# Reading a predicted interface: mutations in a minibinder against a DUF503 domain protein

The target is a bacterial DUF503 domain-containing protein, a family named for having no assigned function. The binder is an 85-residue minibinder. Every structure and binding verdict here is computed; no laboratory measurement stands behind any of them.

Target sequence: MKLGTLRIVLQIPQSRSLKTKRQVVKSLKDKLKNRFNISVAEVDDNDLWQRATLGVAIVANEQVFIDQVLESVENYIASNPEVIIVDCEKAFY

Starting binder, the first working design: GSEEEEKALLRAAALYLLEAIEYKRSGNKEKYRKAFESFMAFVRENAALDEHDDDDDDDDDYYGGGYFYFNFSDLKRLFEKILSQ

Here is the predicted structure of the unmutated complex.
């Protein structure tokens, strides 16, 4: 049994308020949870208007499977026109 | 348990572990302790489920290869490994 995490720092350049940022982040989290069997939370920058840090986590038996899922998650986020990935950190436990 | 129940349990475990890792990263001792206590409560609740369902693992999968089983002791060991890092 292994844990994989993905820590992703996002810029949200169209956001002009905390409310708008939270709507973008919620939409993205919901899409991720609907498309992937993962856990996701906003783990930093919660009060910033144009920045969000997401944590993604998955527990499974095979690290290769975990790595494939996290790569797909990163690619899915990168394709979202409302956000820009400015940093991405992957870890295995 | 069913495949969907196992997936939900693994997602819940992953979320607790993620929160604990983040609180350790930030040095927030109070929230780290709370995240640890929440995880231990989760493990305790599901260890009781294991006591009821100890030998039925084979019946959940007709072709014997679709799911992995997890023991909630394994989740506890995983959390302890993360703590030691």
């Amino acid at each position: 049994m292994k844990l994989g995490t993905l820590r992703i720092v996002l810029q949200i350049p169209q956001s002009r308020s905390l409310k708008t940022k939270r709507q973008v982040v919620k939409s993205l989290k919901d899409k991720l949870k609907n498309r992937f069997n993962i856990s996701v939370a906003e783990v930093d920058d919660n009060d910033l208007w144009q920045r969000a840090t997401l944590g993604v986590a998955i527990v499974a038996n095979e690290q290769v499977f975990i790595d494939q899922v996290l790569e797909s998650v990163e690619n899915y986020i990168a394709s979202n026109p409302e956000v820009i990935i400015v940093d991405c950190e992957k870890a295995f436990y | 348990g069913s495949e969907e129940e196992e997936k939900a349990l693994l997602r819940a475990a992953a979320l607790y572990l993620l929160e604990a890792i983040e609180y350790k990263r930030s040095g927030n001792k109070e929230k780290y302790r709370k995240a640890f206590e929440s995880f231990m409560a989760f493990v305790r609740e599901n260890a009781a489920l294991d006591e009821h369902d100890d030998d039925d693992d084979d019946d959940d999968d007709y072709y014997g290869g679709g799911y992995f089983y997890f023991n909630f002791s394994d989740l506890k060991r995983l959390f302890e490994k993360i703590l030691s890092q």

The site on the target is mostly a set of strands. Target residues L3, V43, G55, A57 and V59 give it a nonpolar character, and Y93 adds an aromatic ring. Charge comes from R7 and E89, while M1, N37 and I38 lie in loops.

The binder meets this surface mainly with helix 1. Its L10, A14, L17, L18 and I21 supply nonpolar contacts, R11 hydrogen-bonds to target N37, and E22 and R25 form salt bridges with target R7 and E89. Helix 3 adds L75, L78 and I82, near target M1, L3 and Y93.

Each variant below starts from the working design, and replaces it only if it is predicted to bind better.

## K7→H + F68→L + I82→H

What happens when histidine replaces K7 in helix 1 and I82 in helix 3, while loop residue F68 becomes leucine?

Prediction: this variant is predicted to bind worse. H7 still touches target N37 and gains a hydrogen bond to it, and H82 stays against target Y93. Residue 68 has no steady target contact before or after. One possible reason is that histidine is more polar than the isoleucine it replaces beside the Y93 ring, but the three mutations are not separated.

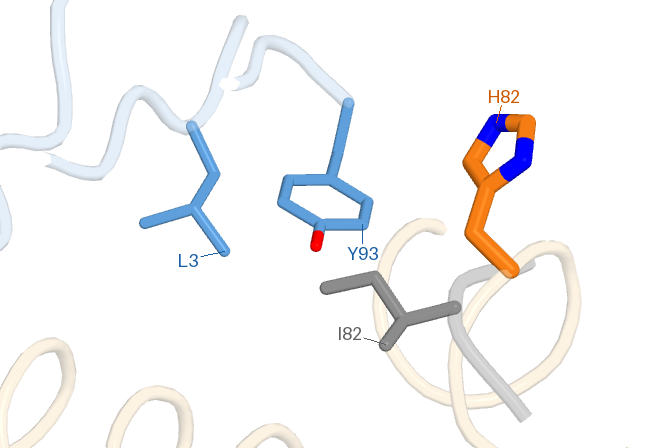
Close-up of I82→H with target residues L3 and Y93; the old side chain is gray, the new one orange and the target's residues blue. Each close-up shows one of several predicted models, with close polar atoms joined by dashes; the text counts only contacts that most of the models share.

## L18→E + L78→M

Can L18, in helix 1, become glutamate while L78, in helix 3, becomes methionine?

Prediction: strongly damaging. In the working design, L18 packs against target V43, G55 and A57, and L78 against target L3 and Y93. With both changed, the model no longer places the binder reliably. The likely problem is a negative charge put among nonpolar target residues, though the variant cannot clear L78→M of blame.

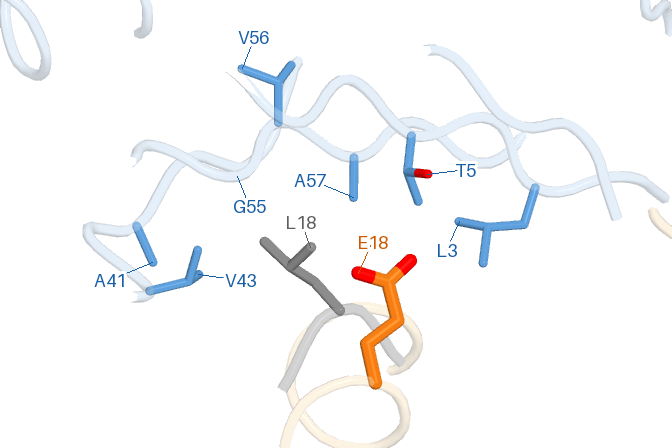
Close-up of L18→E, laid onto the earlier design's pose, with target residues L3, T5, A41, V43, G55, V56 and A57.

## K7→Q + L18→Y

Suppose L18 becomes tyrosine instead, and K7 becomes glutamine. Does the aromatic side chain serve helix 1 better?

Prediction: the variant comes out behind the working design. Y18 keeps the leucine's contacts with target V43, G55 and A57 and adds T5, while Q7 hydrogen-bonds to target N37, which K7 only packed against. On paper the interface loses little, so the contacts do not explain the result. More contacts need not mean better predicted binding.

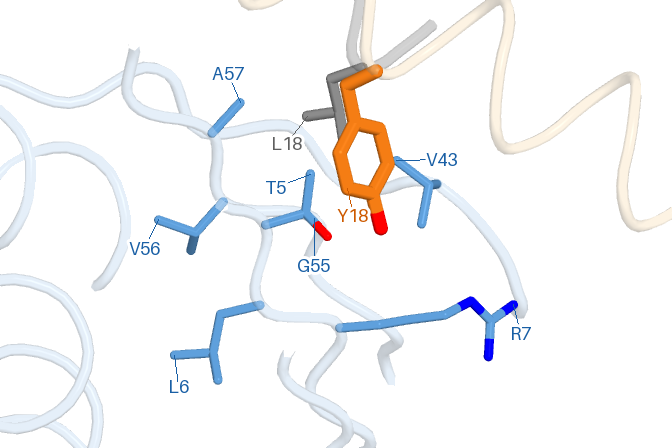
Close-up of L18→Y with target residues T5, L6, R7, V43, G55, V56 and A57.

## A14→G + I21→Y + F70→W

How does the design respond when A14 and I21 of helix 1 become glycine and tyrosine, and loop residue F70 becomes tryptophan?

Prediction: a large predicted loss, with no dependable binding pose. Before the change, A14 sits on target A57 and I58, I21 on target Y93, and F70 on target M1. All three mutations alter side-chain size at a contact, which may upset the fit; which of them matters most is unknown.

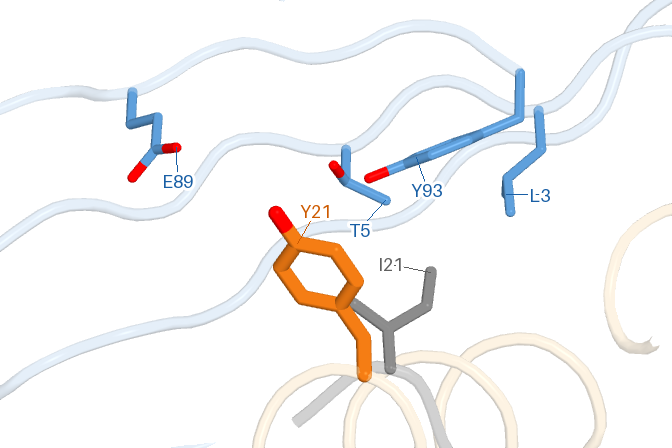
Close-up of I21→Y with target residues L3, T5, E89 and Y93.

## A14→K + L17→Y + F68→E

What if A14 becomes lysine, its helix 1 neighbor L17 becomes tyrosine, and F68 in the loop becomes glutamate?

Prediction: this is predicted to bind far worse, and the modelled pose is lost. A14 had packed on target A57 and I58, and L17 on target L3; F68 had no steady contact to lose. A long, charged lysine probably suits those nonpolar neighbors poorly, but the bulkier Y17 changes at the same time.

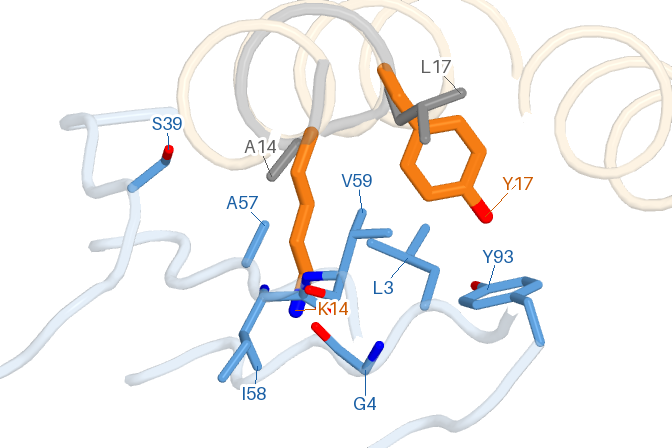
Close-up of A14→K and L17→Y, laid onto the earlier design's pose, with target residues L3, G4, S39, A57, I58, V59 and Y93.

## R11→F + L17→D + I21→D

Three helix 1 positions change together: R11 to phenylalanine, and both L17 and I21 to aspartate. Does the interface survive?

Prediction: severely damaging, with no trustworthy placement. R11 had hydrogen-bonded to target N37 and packed on N37 and I38, while its backbone bonded to target S39. Phenylalanine's side chain cannot form hydrogen bonds. The two aspartates also bring negative charge to spots that had met target L3 and Y93 with nonpolar side chains, a plausible cause of the loss.

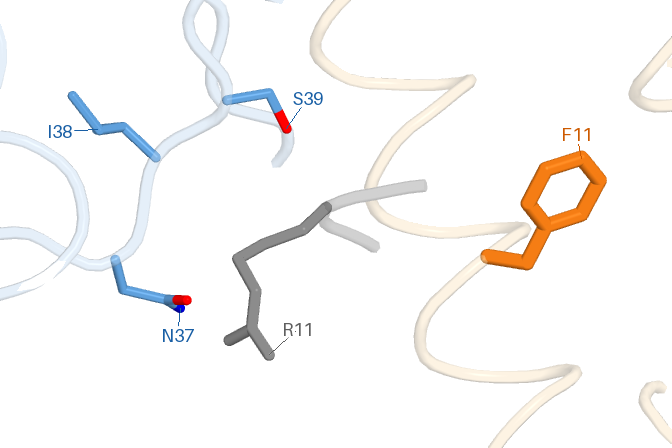
Close-up of R11→F, laid onto the earlier design's pose, with target residues N37, I38 and S39.

## L15→N + L17→F + L18→A

Can three consecutive helix 1 contacts be reshaped, with L15 becoming asparagine, L17 phenylalanine and L18 alanine?

Prediction: far worse than the working design. L15 had packed on target S39, L17 on target L3, and L18 on target V43, G55 and A57; the new combination yields no convincing pose. Alanine is much smaller than leucine and probably fills less of the nonpolar patch, though the other two mutations may contribute.

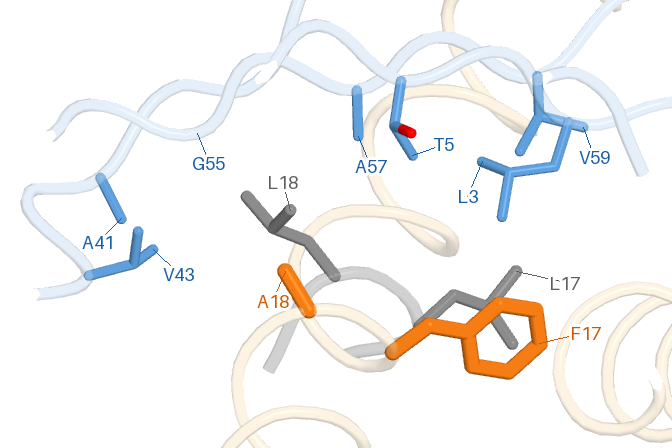
Close-up of L18→A and L17→F, laid onto the earlier design's pose, with target residues L3, T5, A41, V43, G55, A57 and V59.

## E22→D + L78→I

Both mutations look conservative: E22 in helix 1 keeps its charge as aspartate, and L78 in helix 3 stays nonpolar as isoleucine. Is the pair tolerated?

Prediction: no, the predicted loss is large. E22 forms a salt bridge with target R7 and packs on V43, while L78 packs on target L3 and Y93. The variant has no reliable modelled pose. Aspartate is shorter than glutamate and may reach R7 less well, but this pair alone cannot say which mutation does the harm.

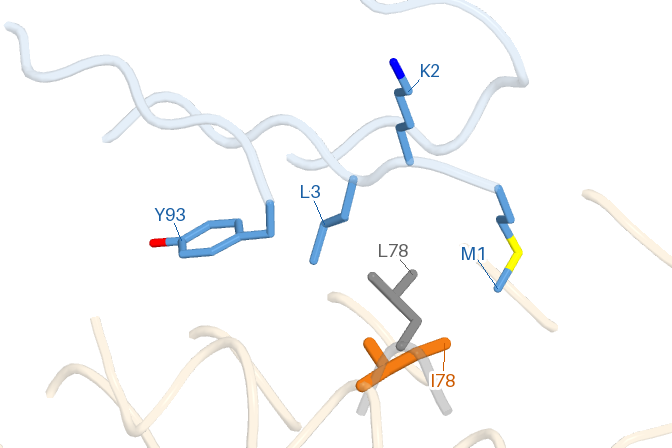
Close-up of L78→I with target residues M1, K2, L3 and Y93.

## A35→T + D54→E + G66→R

Now consider mutations away from the interface: A35 in helix 2 to threonine, and loop residues D54 and G66 to glutamate and arginine. Can they matter?

Prediction: yes, this variant is predicted to be advantageous. None of the three positions has a steady target contact before or after, so direct contacts do not explain the gain. All three mutations are carried forward, and T35, E54 and R66 now belong to the working design.

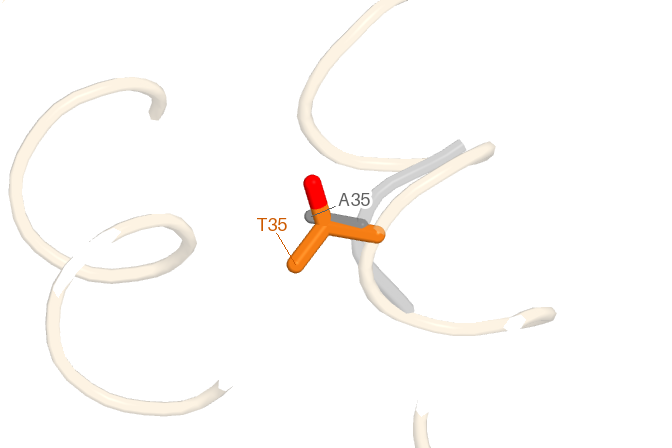
Close-up of A35→T, with no target residue close enough to be drawn.

## A14→R + L75→I

In the updated design, what follows from giving A14 of helix 1 an arginine and L75 of helix 3 an isoleucine?

Prediction: a heavy predicted loss, and the pose becomes unreliable. A14 had packed on target A57, and L75 on target M1. The large, charged arginine is the more drastic change beside a small nonpolar residue and is a reasonable suspect, but L75→I is not tested separately.

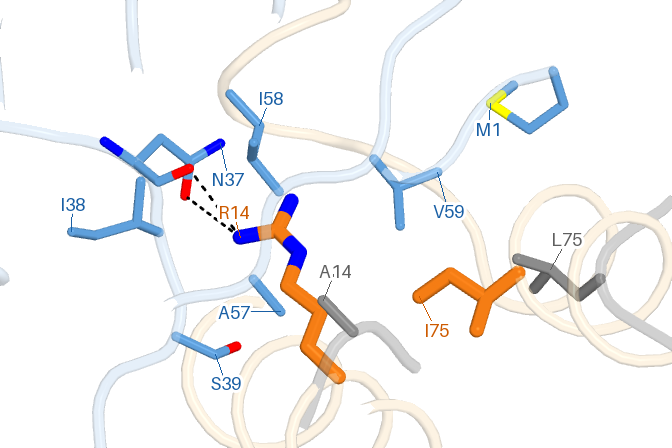
Close-up of A14→R and L75→I with target residues M1, N37, I38, S39, A57, I58 and V59.

## E22→D + R25→G + L75→P

What if helix 1 exchanges E22 for aspartate and R25 for glycine, while L75 in helix 3 becomes proline?

Prediction: strongly damaging, again without a firm pose. E22 had its salt bridge to target R7. R25 had one to target E89, despite lying close to the like-charged R7, and L75 had packed on target M1. Glycine has no charged side chain with which to keep the E89 salt bridge, which may account for part of the loss.

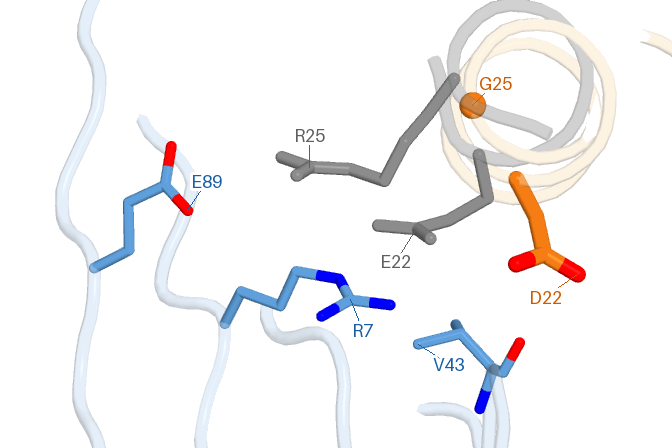
Close-up of E22→D and R25→G, laid onto the earlier design's pose, with target residues R7, V43 and E89.

## L10→F + R11→D + L17→E

Along helix 1, L10 becomes phenylalanine, R11 aspartate and L17 glutamate. How does the design fare?

Prediction: it falls far behind the working design. L10 had only slight contact with target M1 and V59. R11 had bonded to target N37 and packed on I38, and L17 had packed on target L3. No credible pose remains, perhaps because E17 sets a charge against a nonpolar leucine, with R11's charge reversed as well.

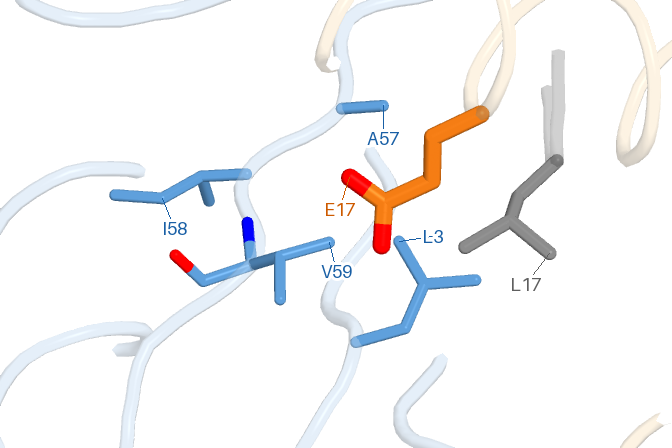
Close-up of L17→E, laid onto the earlier design's pose, with target residues L3, A57, I58 and V59.

## I21→V + R66→Y + L78→I

Can I21 in helix 1 shrink to valine, with R66 in the loop becoming tyrosine and L78 in helix 3 becoming isoleucine?

Prediction: tolerated, with binding about the same, so the working design stays unchanged. V21 remains on target Y93, and I78 keeps its contacts with target M1, K2 and L3. Residue 66 still has no steady target contact, while the D74 side chain gains a hydrogen bond to the backbone of target M1. Replacing one nonpolar side chain with another probably preserves the character of the contacts.

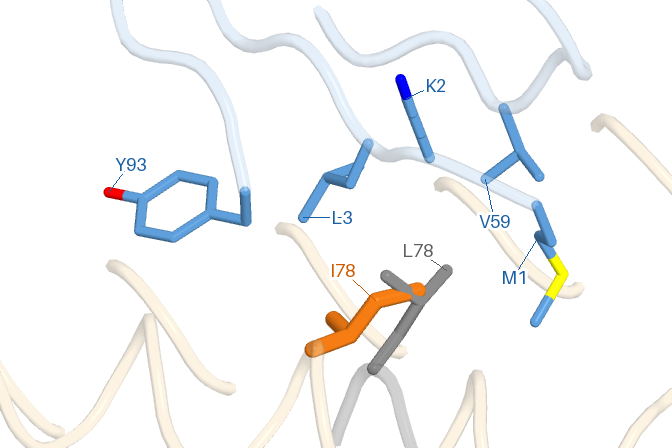
Close-up of L78→I with target residues M1, K2, L3, V59 and Y93.

## L15→M + L17→A + Q85→E

What if L15 and L17 of helix 1 become methionine and alanine, and Q85, in the closing loop, becomes glutamate?

Prediction: the variant is predicted to bind worse. M15 keeps target S39 and adds A41, and A17 still meets L3, but residue 85 loses most of its contact with target Y93. Elsewhere, L78 trades target M1 for Y93, and binder Y69 picks up target N61. The small A17 may cover L3 less fully, though the shifts elsewhere make the cause uncertain.

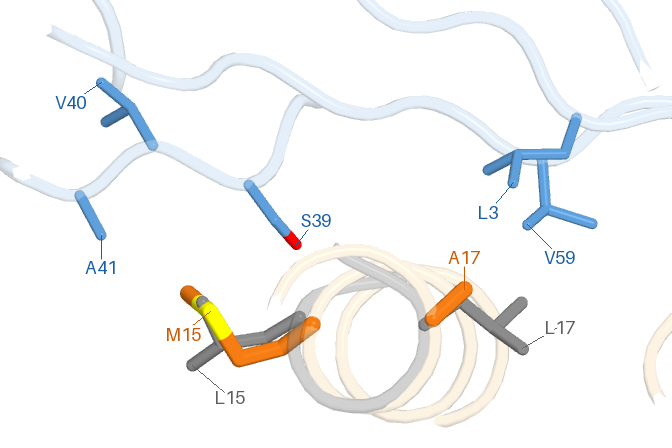
Close-up of L15→M and L17→A with target residues L3, S39, V40, A41 and V59.

## L18→K + E22→D + F70→L

Does helix 1 accept lysine at L18 and aspartate at E22, with leucine at loop residue F70?

Prediction: very damaging, and the modelled binding mode is no longer dependable. L18 had packed on target V43, G55 and A57, E22 had its salt bridge to target R7, and F70 had only slight contact with target M1. A positive charge is a poor match for the nonpolar patch facing L18, a likely but unisolated cause.

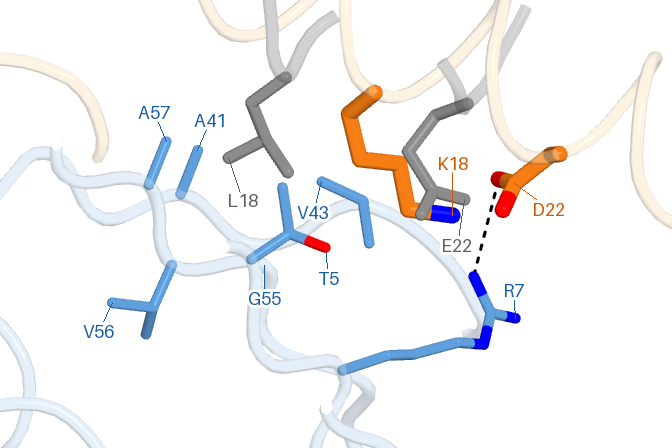
Close-up of L18→K and E22→D with target residues T5, R7, A41, V43, G55, V56 and A57.

## L17→M + D74→P

Finally, can L17 in helix 1 become methionine while D74 in helix 3 becomes proline?

Prediction: this variant comes out ahead, and both mutations join the working design. M17 still packs on target L3, and P74 on target M1. L10 gains packing on M1, while Q85 loses its contact with Y93. Both new side chains are nonpolar, which may suit their target neighbors, but the gain cannot be assigned to either one.

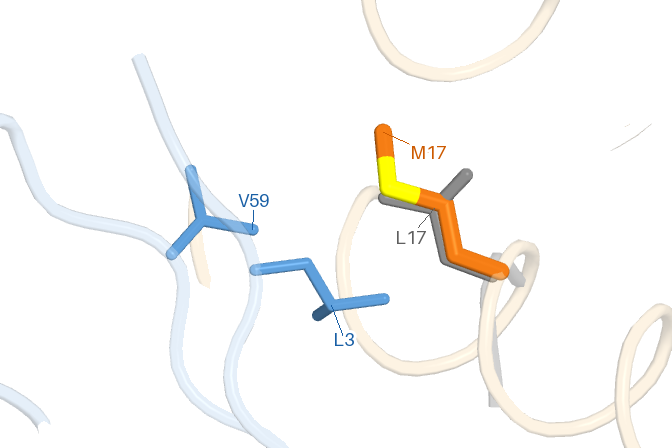
Close-up of L17→M with target residues L3 and V59.

## The best design

The overall best is this last working design, which carries A35→T, D54→E, G66→R, L17→M and D74→P. It is predicted to bind far better than the starting binder, with a confident modelled interface.

Final binder sequence: GSEEEEKALLRAAALYMLEAIEYKRSGNKEKYRKTFESFMAFVRENAALDEHDEDDDDDDDYYGGRYFYFNFSPLKRLFEKILSQ

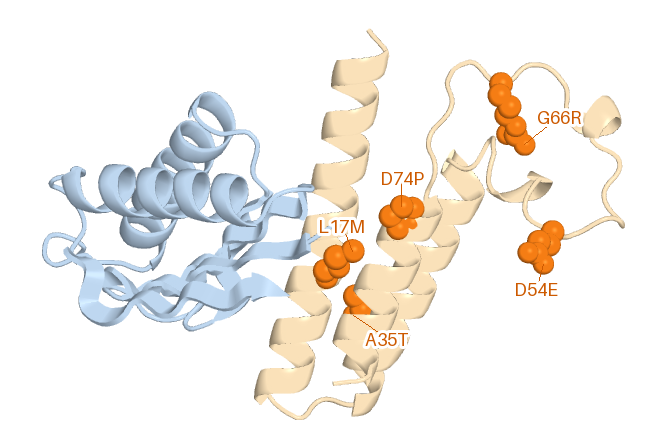
The whole final complex, with the target pale blue, the binder pale orange and the side chains that differ from the start shown as orange spheres.

## What this target wants from a binder

The predictions favor a mostly nonpolar helix 1 bordered by well-placed polar and charged residues. At position 14, beside target A57 and I58, they favor keeping the small alanine: glycine, lysine and arginine all appear in variants with large losses. At 18, facing V43, G55 and A57, leucine remains the best choice tried; alanine, tyrosine and either charge all appear in losing variants.

Position 17 meets target L3 and favors a flexible nonpolar side chain. Leucine serves well, and methionine belongs to the best design, though it arrived with P74. Position 21 needs a nonpolar partner for Y93, and valine is tolerated in place of isoleucine. At 78, isoleucine is tolerated in one combination but appears in a large loss beside E22→D, so its effect depends on context or on its companion.

For the polar contacts, the predictions favor keeping R11 for target N37, E22 for R7 and R25 for E89. Even the mild E22→D features only in heavy losses, always with other mutations. What to avoid, then, is charge facing the nonpolar strands and the removal of these polar partners. Mutations far from the target also deserve a trial, since one such group brought a predicted gain that contacts do not explain.